Client: The target is a phage head-tail adaptor from Enterobacterales: MRAGALRYRIKLYRPVISRDESGTEIVTVDYVTTVWAKAEALSHRKIRTADQQPVIEVQQFTVRPRADITINWLVEHQGRFFTVRTVDRNRPDRAIITTEADVQHDRV

The starting nanobody, numbered sequentially, is: QLQLVESGGGLVQAGGSLRLSCTASGSTNGMGWFRQGPGKEREFVAYINLGSGIKYYADSVKGRFTISRDNAKNTLYLQMNSLKSEDTAVYYCAADVSPGSFKLVWGKGTRVTVSS

This is the structural model for those sequences.
């Protein structure tokens, strides 16, 4: 991977999912490491319904190759959490991680 | 524009409890707590997504800290129990305020010191 392309530090977390007694989902995040990454914002996807246009913020992170990152891990970038949706390892010199931000909707 | 005001920090004995508060001046999509200990990088503590209600905790604080929100007062709380010396840090409130934004708004912090 070319030097200088990886301009951001991101933190990687392994999740443990549970629920409290009221049924609220709790995600315990186990810090794994901090790595350098290229970060690229992708187009927002909107789910079209009659009354709602939720904004889904998609962020793509490129890192040095790693075997451990998988779906549902969390990436912290500039204090915000992004959930891993895919990990592309087709190229041997990198891992490309496509994530979605945990946001409510586009009006707030 | 958005203001975050933390309070509730102080000196507490190990094993003790403390409750932090953070009041936001406007609407947020989520709010959370980070901390920075002496000579350390700022680290994640807890966060709540206000739409989904999902709560996030660092493994190091799970079972000891509880995040909650009073929507009527626009106030975020962090109940900290069973405090340890390694919990000594400046605790920062942070809020996600913009759709499509990659930035958090940060408070100025409140100091927590856990004595032995």
């Amino acid at each position: 991977m070319r030097a200088g392309a990886l301009r951001y530090r991101i933190k990687l977390y392994r999740p443990v999912i549970s629920r409290d007694e009221s049924g609220t989902e709790i995600v315990t995040v186990d810090y794994v490491t901090t790595v350098w990454a290229k970060a690229e914002a992708l187009s927002h996807r909107k789910i079209r319904t009659a009354d709602q246009q939720p904004v889904i913020e998609v962020q793509q992170f490129t890192v040095r190759p790693r075997a451990d990152i998988t779906i549902n891990w969390l990436v912290e970038h500039q204090g915000r959490f992004f959930t891993v949706r895919t990990v592309d390892r087709n190229r041997p010199d990198r891992a490309i991680i496509t994530t979605e931000a945990d946001v409510q909707h586009d009006r707030v | 524009q958005l203001q975050l005001v933390e309070s509730g920090g102080g000196l507490v004995q190990a094993g003790g409890s403390l409750r932090l508060s953070c009041t936001a001046s406007g609407s947020t999509n989520g709010m959370g707590w980070f901390r920075q200990g002496p000579g350390k990088e700022r680290e994640f503590v807890a966060y709540i997504n206000l739409g989904s209600g999902i709560k996030y905790y660092a493994d190091s604080v799970k079972g000891r800290f509880t995040i909650s929100r009073d929507n009527a007062k626009n106030t975020l709380y962090l109940q900290m129990n069973s405090l340890k010396s390694e919990d000594t840090a400046v605790y920062y409130c942070a809020a996600d305020v913009s759709p499509g934004s990659f930035k958090l708004v940060w408070g100025k912090g409140t100091r927590v010191t856990v004595s032995s």

Consultant: Every structure and outcome here is a computed prediction, unconfirmed by experiment.

Client: The first trial is G51S, where binder Gly51 has no steady target contact. Does it make the association less stable?

Consultant: No, predicted stability is about the same. Serine only grazes target Val103, probably too lightly to matter. The starting design remains the running best.

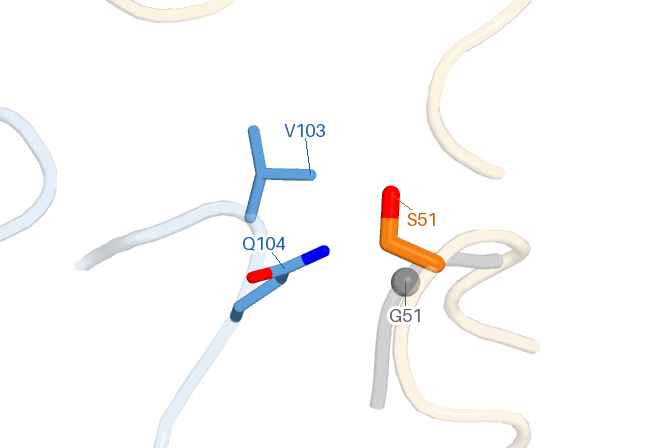
G51S near target Val103 and Gln104, with the old residue gray, the new orange and the target's blue. Dashes in these pictures mark polar contacts in a single prediction; only those that persist from model to model count as bonds in the text.

Client: Binder Ser101 has a backbone hydrogen bond to target Arg80. Is S101W likely to strengthen binding?

Consultant: No, it is predicted to weaken it, so serine stays. The complex cannot be modelled reliably; perhaps the indole is too bulky for this loop.

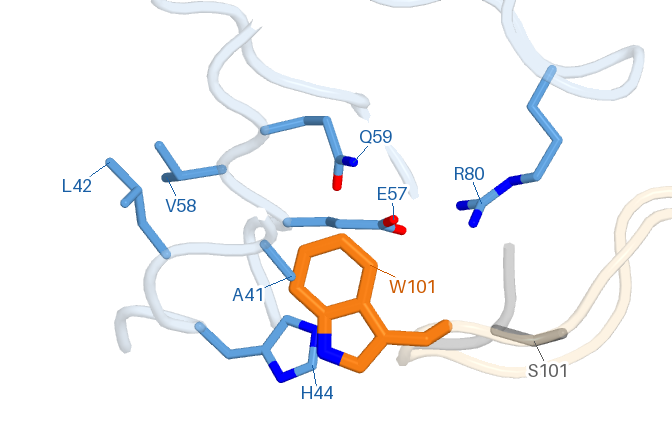
S101W with target His44, Glu57, Gln59 and Arg80.

Client: Binder Pro99 lacks a consistent contact. Could P99L give a tighter hold?

Consultant: No, the modelled hold is looser. Leucine reaches target Val55, but binder Glu41 loses its salt bridge to target Arg9, and binder Phe102 leaves target Ala41. Proline stays; its rigid ring may shape the loop.

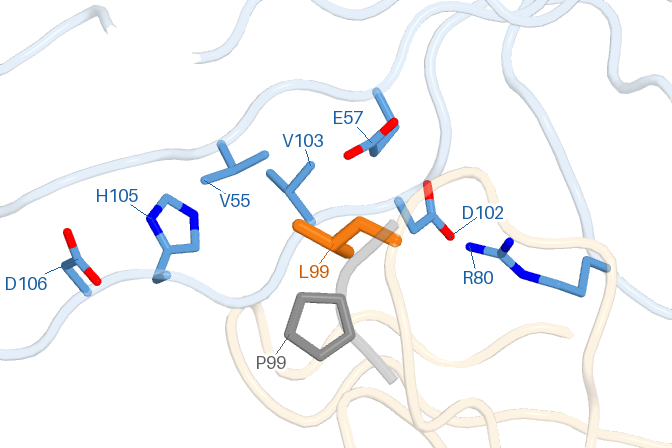
P99L with target Val55, Glu57, Arg80 and His105.

Client: Binder Leu104 rests against target Gly79 and Arg80. What happens to binding with L104H?

Consultant: It is predicted to be roughly unchanged, so leucine stays. Histidine keeps both contacts and hydrogen-bonds to the Gly79 backbone, while binder Pro99 meets target Val55. Losing the salt bridge to target Arg9 may offset those gains.

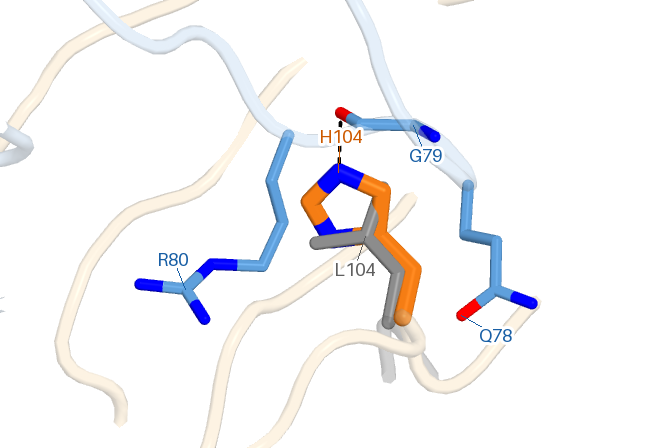
L104H beside target Gln78, Gly79 and Arg80.

Client: Back at binder Pro99, with no steady partner, does P99E make the association less stable?

Consultant: Yes, far less stable in the prediction, and the swap is dropped. No dependable arrangement emerges. As with leucine, losing proline's constraint may hurt, and a negative charge near target Glu57 could add repulsion.

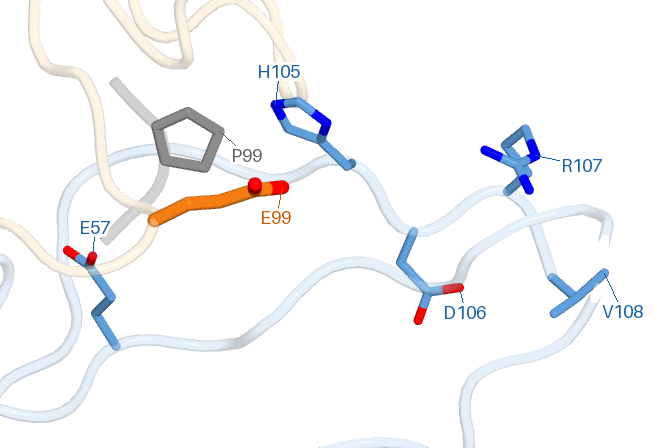
P99E with target Glu57, His105, Asp106 and Arg107.

Client: Binder Ile54 lies against target Glu25. Is I54H likely to strengthen binding?

Consultant: No, predicted binding is much weaker, so isoleucine stays. The binder's placement becomes uncertain, and I can only suggest that a ring fits poorly where a branched side chain sat.

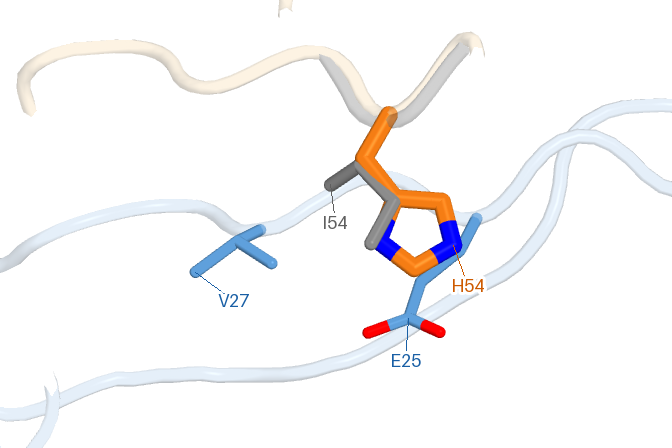
I54H overlaid on the earlier design's pose, beside target Glu25 and Val27.

Client: Could S101Y, replacing the serine whose backbone bonds to target Arg80, tighten the hold?

Consultant: No, a far looser hold is expected, and serine stays. There are no trustworthy contacts to interpret, but tyrosine and tryptophan together suggest little room for large aromatics.

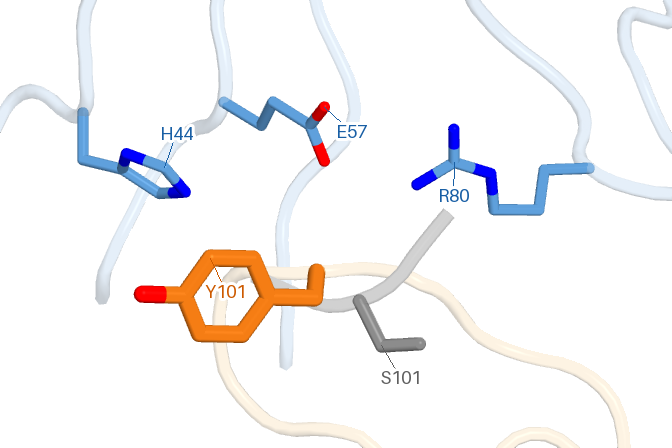
S101Y near target His44, Glu57 and Arg80.

Client: What happens to binding with G51T, at the binder glycine lacking a steady partner?

Consultant: Nothing much, by prediction, so glycine stays. Threonine merely brushes target Gln104 and His105, suggesting this position sits at the interface's rim.

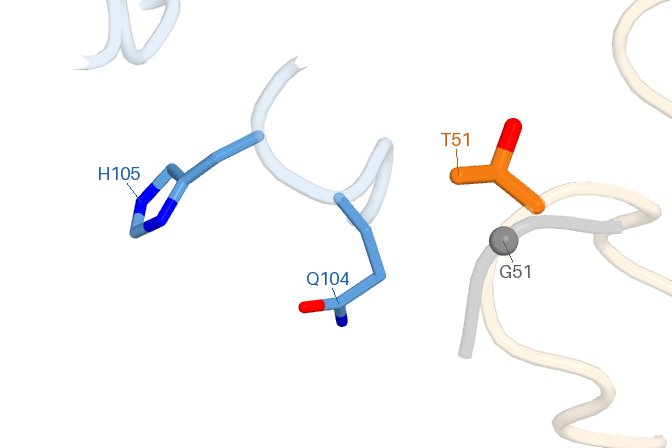
G51T near target Gln104 and His105.

Client: Does I54T, changing the isoleucine against target Glu25, make the association less stable?

Consultant: No, the modelled association becomes more stable, making this the running best. Threonine keeps that contact and adds a hydrogen bond to Glu25. It branches like isoleucine, but its hydroxyl probably suits an acidic neighbour better. Elsewhere, binder Pro99 meets target His105, and binder Phe102 meets target Phe82.

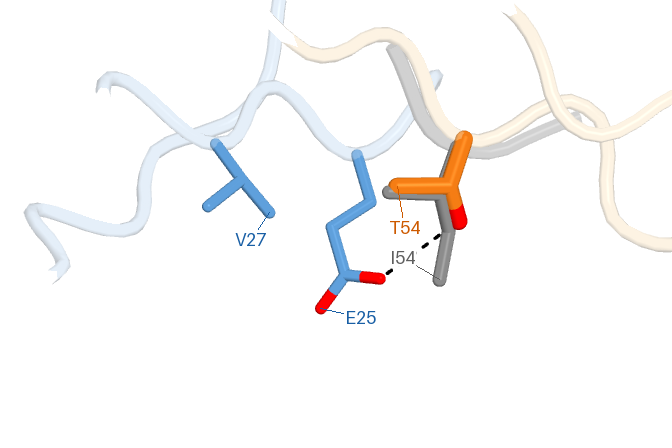
I54T beside target Glu25 and Val27.

Client: With Thr54 carried forward, binder Leu104 still touches target Gly79 and Arg80. Is L104M likely to strengthen binding?

Consultant: Yes, the prediction favors it, and it joins the running best. Methionine keeps both partners, and its flexible, unbranched chain may fit them better. The contacts alone don't explain the gain: binder Tyr56 loses its packing against target Asp102, binder Pro99 leaves target His105, and binder Gly100 loses a backbone hydrogen bond to target Glu57.

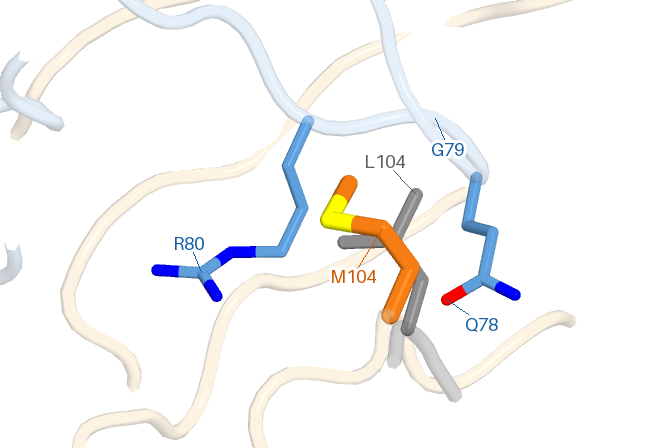
L104M beside target Gln78, Gly79 and Arg80.

Client: Binder Tyr56 leans on target Val27 and hydrogen-bonds to target Asp102. Could Y56R give a tighter hold?

Consultant: No, the computed hold is far looser, so tyrosine stays. The variant has no reliable placement. Arginine could in principle pair with aspartate, but it probably cannot replace the ring against nonpolar Val27.

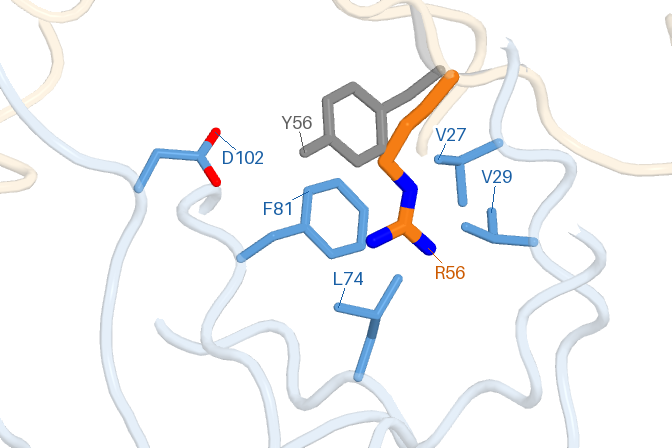
Y56R overlaid on the earlier design's pose, with target Val27, Leu74, Phe81 and Asp102.

Client: Binder Phe102 now only skims target Glu57, Gln78 and Arg80. What happens with F102H?

Consultant: Predicted binding is roughly unchanged, so phenylalanine stays. Histidine sits against Glu57 and hydrogen-bonds to it. Binder Asn49 gains a bond to the backbone of target Asp102, while binder Asn29 leaves target Gln104. The new bonds may just repay the cost of displacing water.

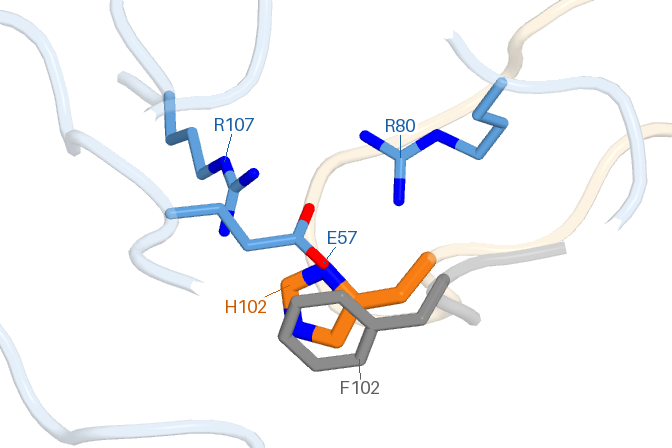
F102H near target Glu57, Arg80 and Arg107.

Client: Does Y56V, removing the tyrosine that contacts target Val27 and Asp102, make the association less stable?

Consultant: Yes, predicted stability falls sharply, and tyrosine stays. The geometry is uncertain, but valine lacks both the reach and the hydroxyl. Together with arginine, it suggests that neither a nonpolar group nor a hydrogen-bond donor suffices alone.

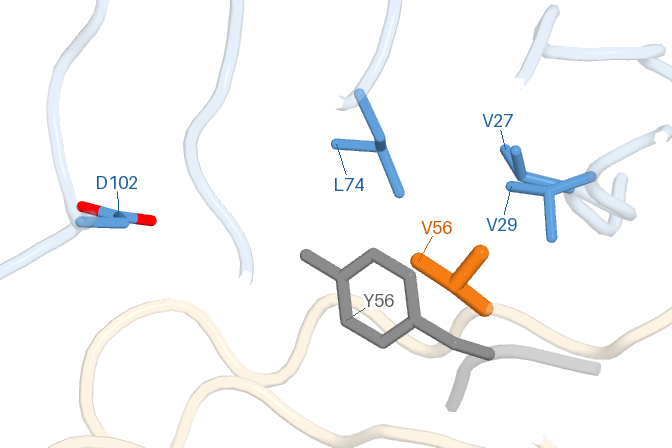
Y56V with target Val27, Val29, Leu74 and Asp102.

Client: Binder Met104 lies across target Gly79 and Arg80. Is M104W likely to strengthen binding?

Consultant: No, it is expected to weaken it greatly, so methionine stays. Tryptophan touches Gly79 and hydrogen-bonds to its backbone, and binder Phe102 gains contact with target Phe82. However, the bulky ring gives up Arg80, which leucine, histidine and methionine all touch, and that may be the cost.

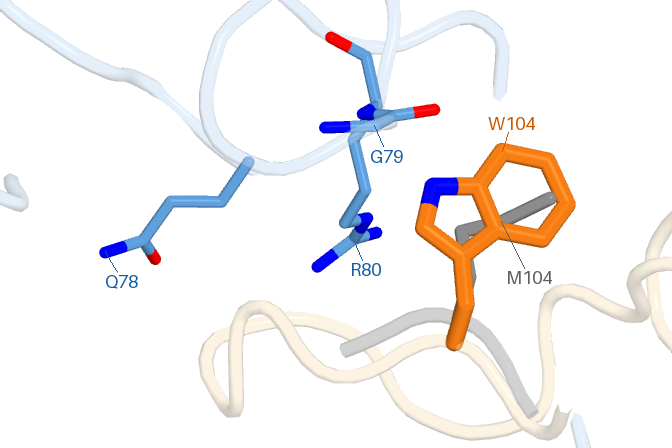
M104W beside target Gln78, Gly79 and Arg80.

Client: Binder Gly53 lightly brushes target Thr24 and Glu25. Could G53N tighten the hold?

Consultant: No, the modelled hold stays similar, and glycine is kept. Although binder Phe102 picks up target His44, asparagine itself only grazes the same two residues, so it probably adds little.

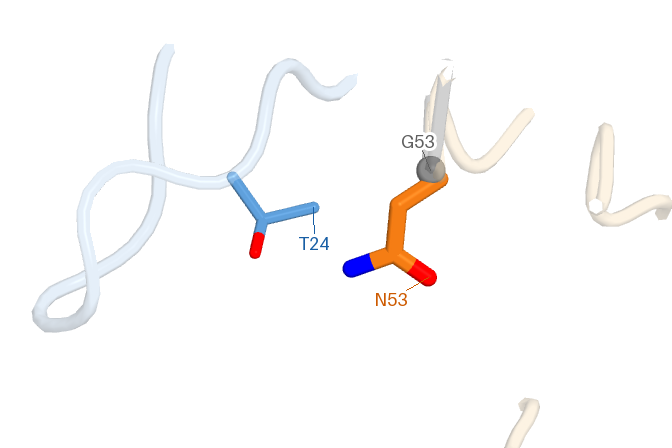
G53N near target Thr24.

Client: Binder Gly51 now just reaches target His105. What happens to binding with G51D?

Consultant: Little change is predicted, so glycine stays. Aspartate makes only glancing contact with target Arg107, without a salt bridge, and binder Asn29 leaves target Gln104. Like serine and threonine, it seems too peripheral to matter.

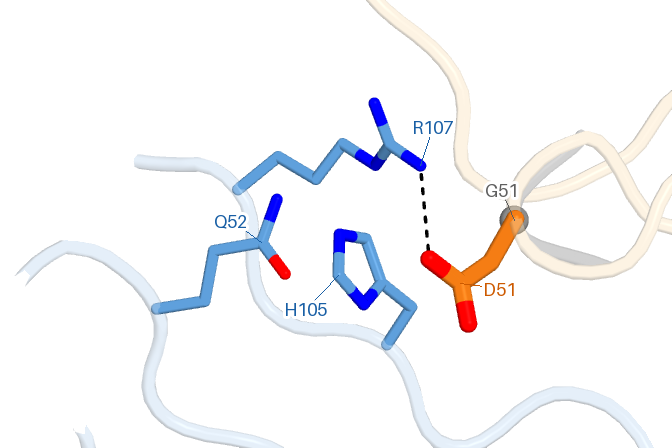
G51D near target Gln52, His105 and Arg107.

Client: Binder Lys103 has faint contact with target Arg80. Does K103G make the association less stable?

Consultant: No, the predicted association becomes more stable, and the swap is kept. Glycine only skims target Gln78 and Arg80, but binder Met104 gains a backbone-to-backbone hydrogen bond with Gln78, while binder Asn29 leaves target Gln104. Glycine's flexibility may let the loop settle, and removing a positive charge near Arg80 may also help.

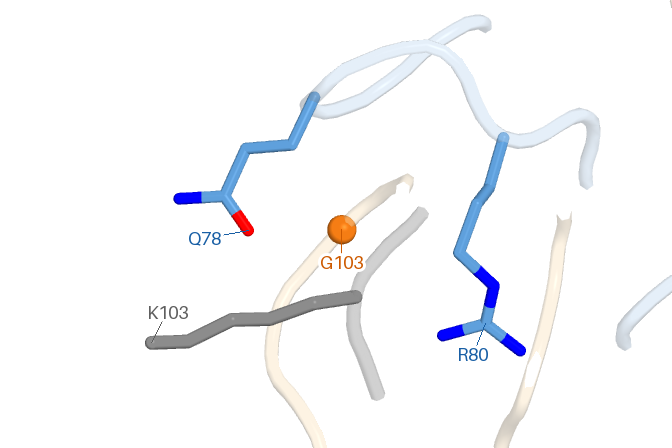
K103G beside target Gln78 and Arg80.

Client: Which design comes out best overall?

Consultant: The one carrying I54T, L104M and K103G, which has a confidently modelled interface and is predicted to bind far better than the start: QLQLVESGGGLVQAGGSLRLSCTASGSTNGMGWFRQGPGKEREFVAYINLGSGTKYYADSVKGRFTISRDNAKNTLYLQMNSLKSEDTAVYYCAADVSPGSFGMVWGKGTRVTVSS

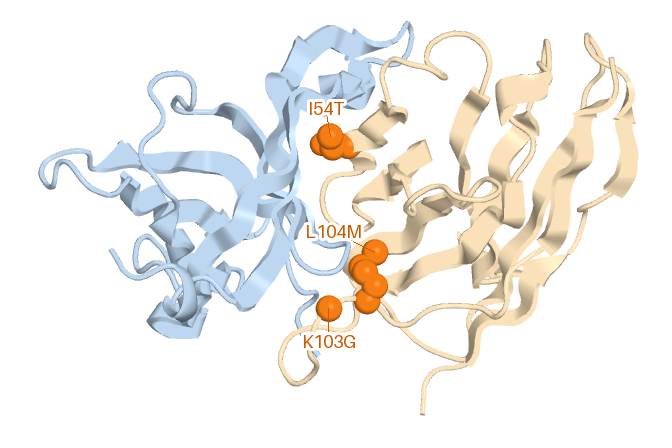
The final complex, with the target pale blue, the binder pale orange and the changes I54T, L104M and K103G as orange spheres.

Client: What does this target want from a binder?

Consultant: The predictions favor strand pairing, with the backbones of binder Lys55, Tyr57 and Asp59 bonding to target Glu25, Val27 and Val29. Alongside, they favor a small, hydroxyl-bearing threonine at binder position 54 for target Glu25, and tyrosine at 56 to span target Val27, Leu74 and Asp102.

A second patch is target Gln78 to Arg80, where the favored binder residues are glycine at 103 and flexible, nonpolar methionine at 104. Binder Asp96 and Glu41 form salt bridges with target Arg80 and Arg9 respectively, and binder Phe44 covers target Val29 and Phe81, though no trial tests these three.

On the binder, the predictions disfavor histidine at 54, arginine or valine at 56, leucine or glutamate in place of Pro99, large aromatics at 101 and tryptophan at 104. The swaps at 51, 53 and 102 change little, so an added hydrogen bond or glancing contact does not by itself promise better predicted binding.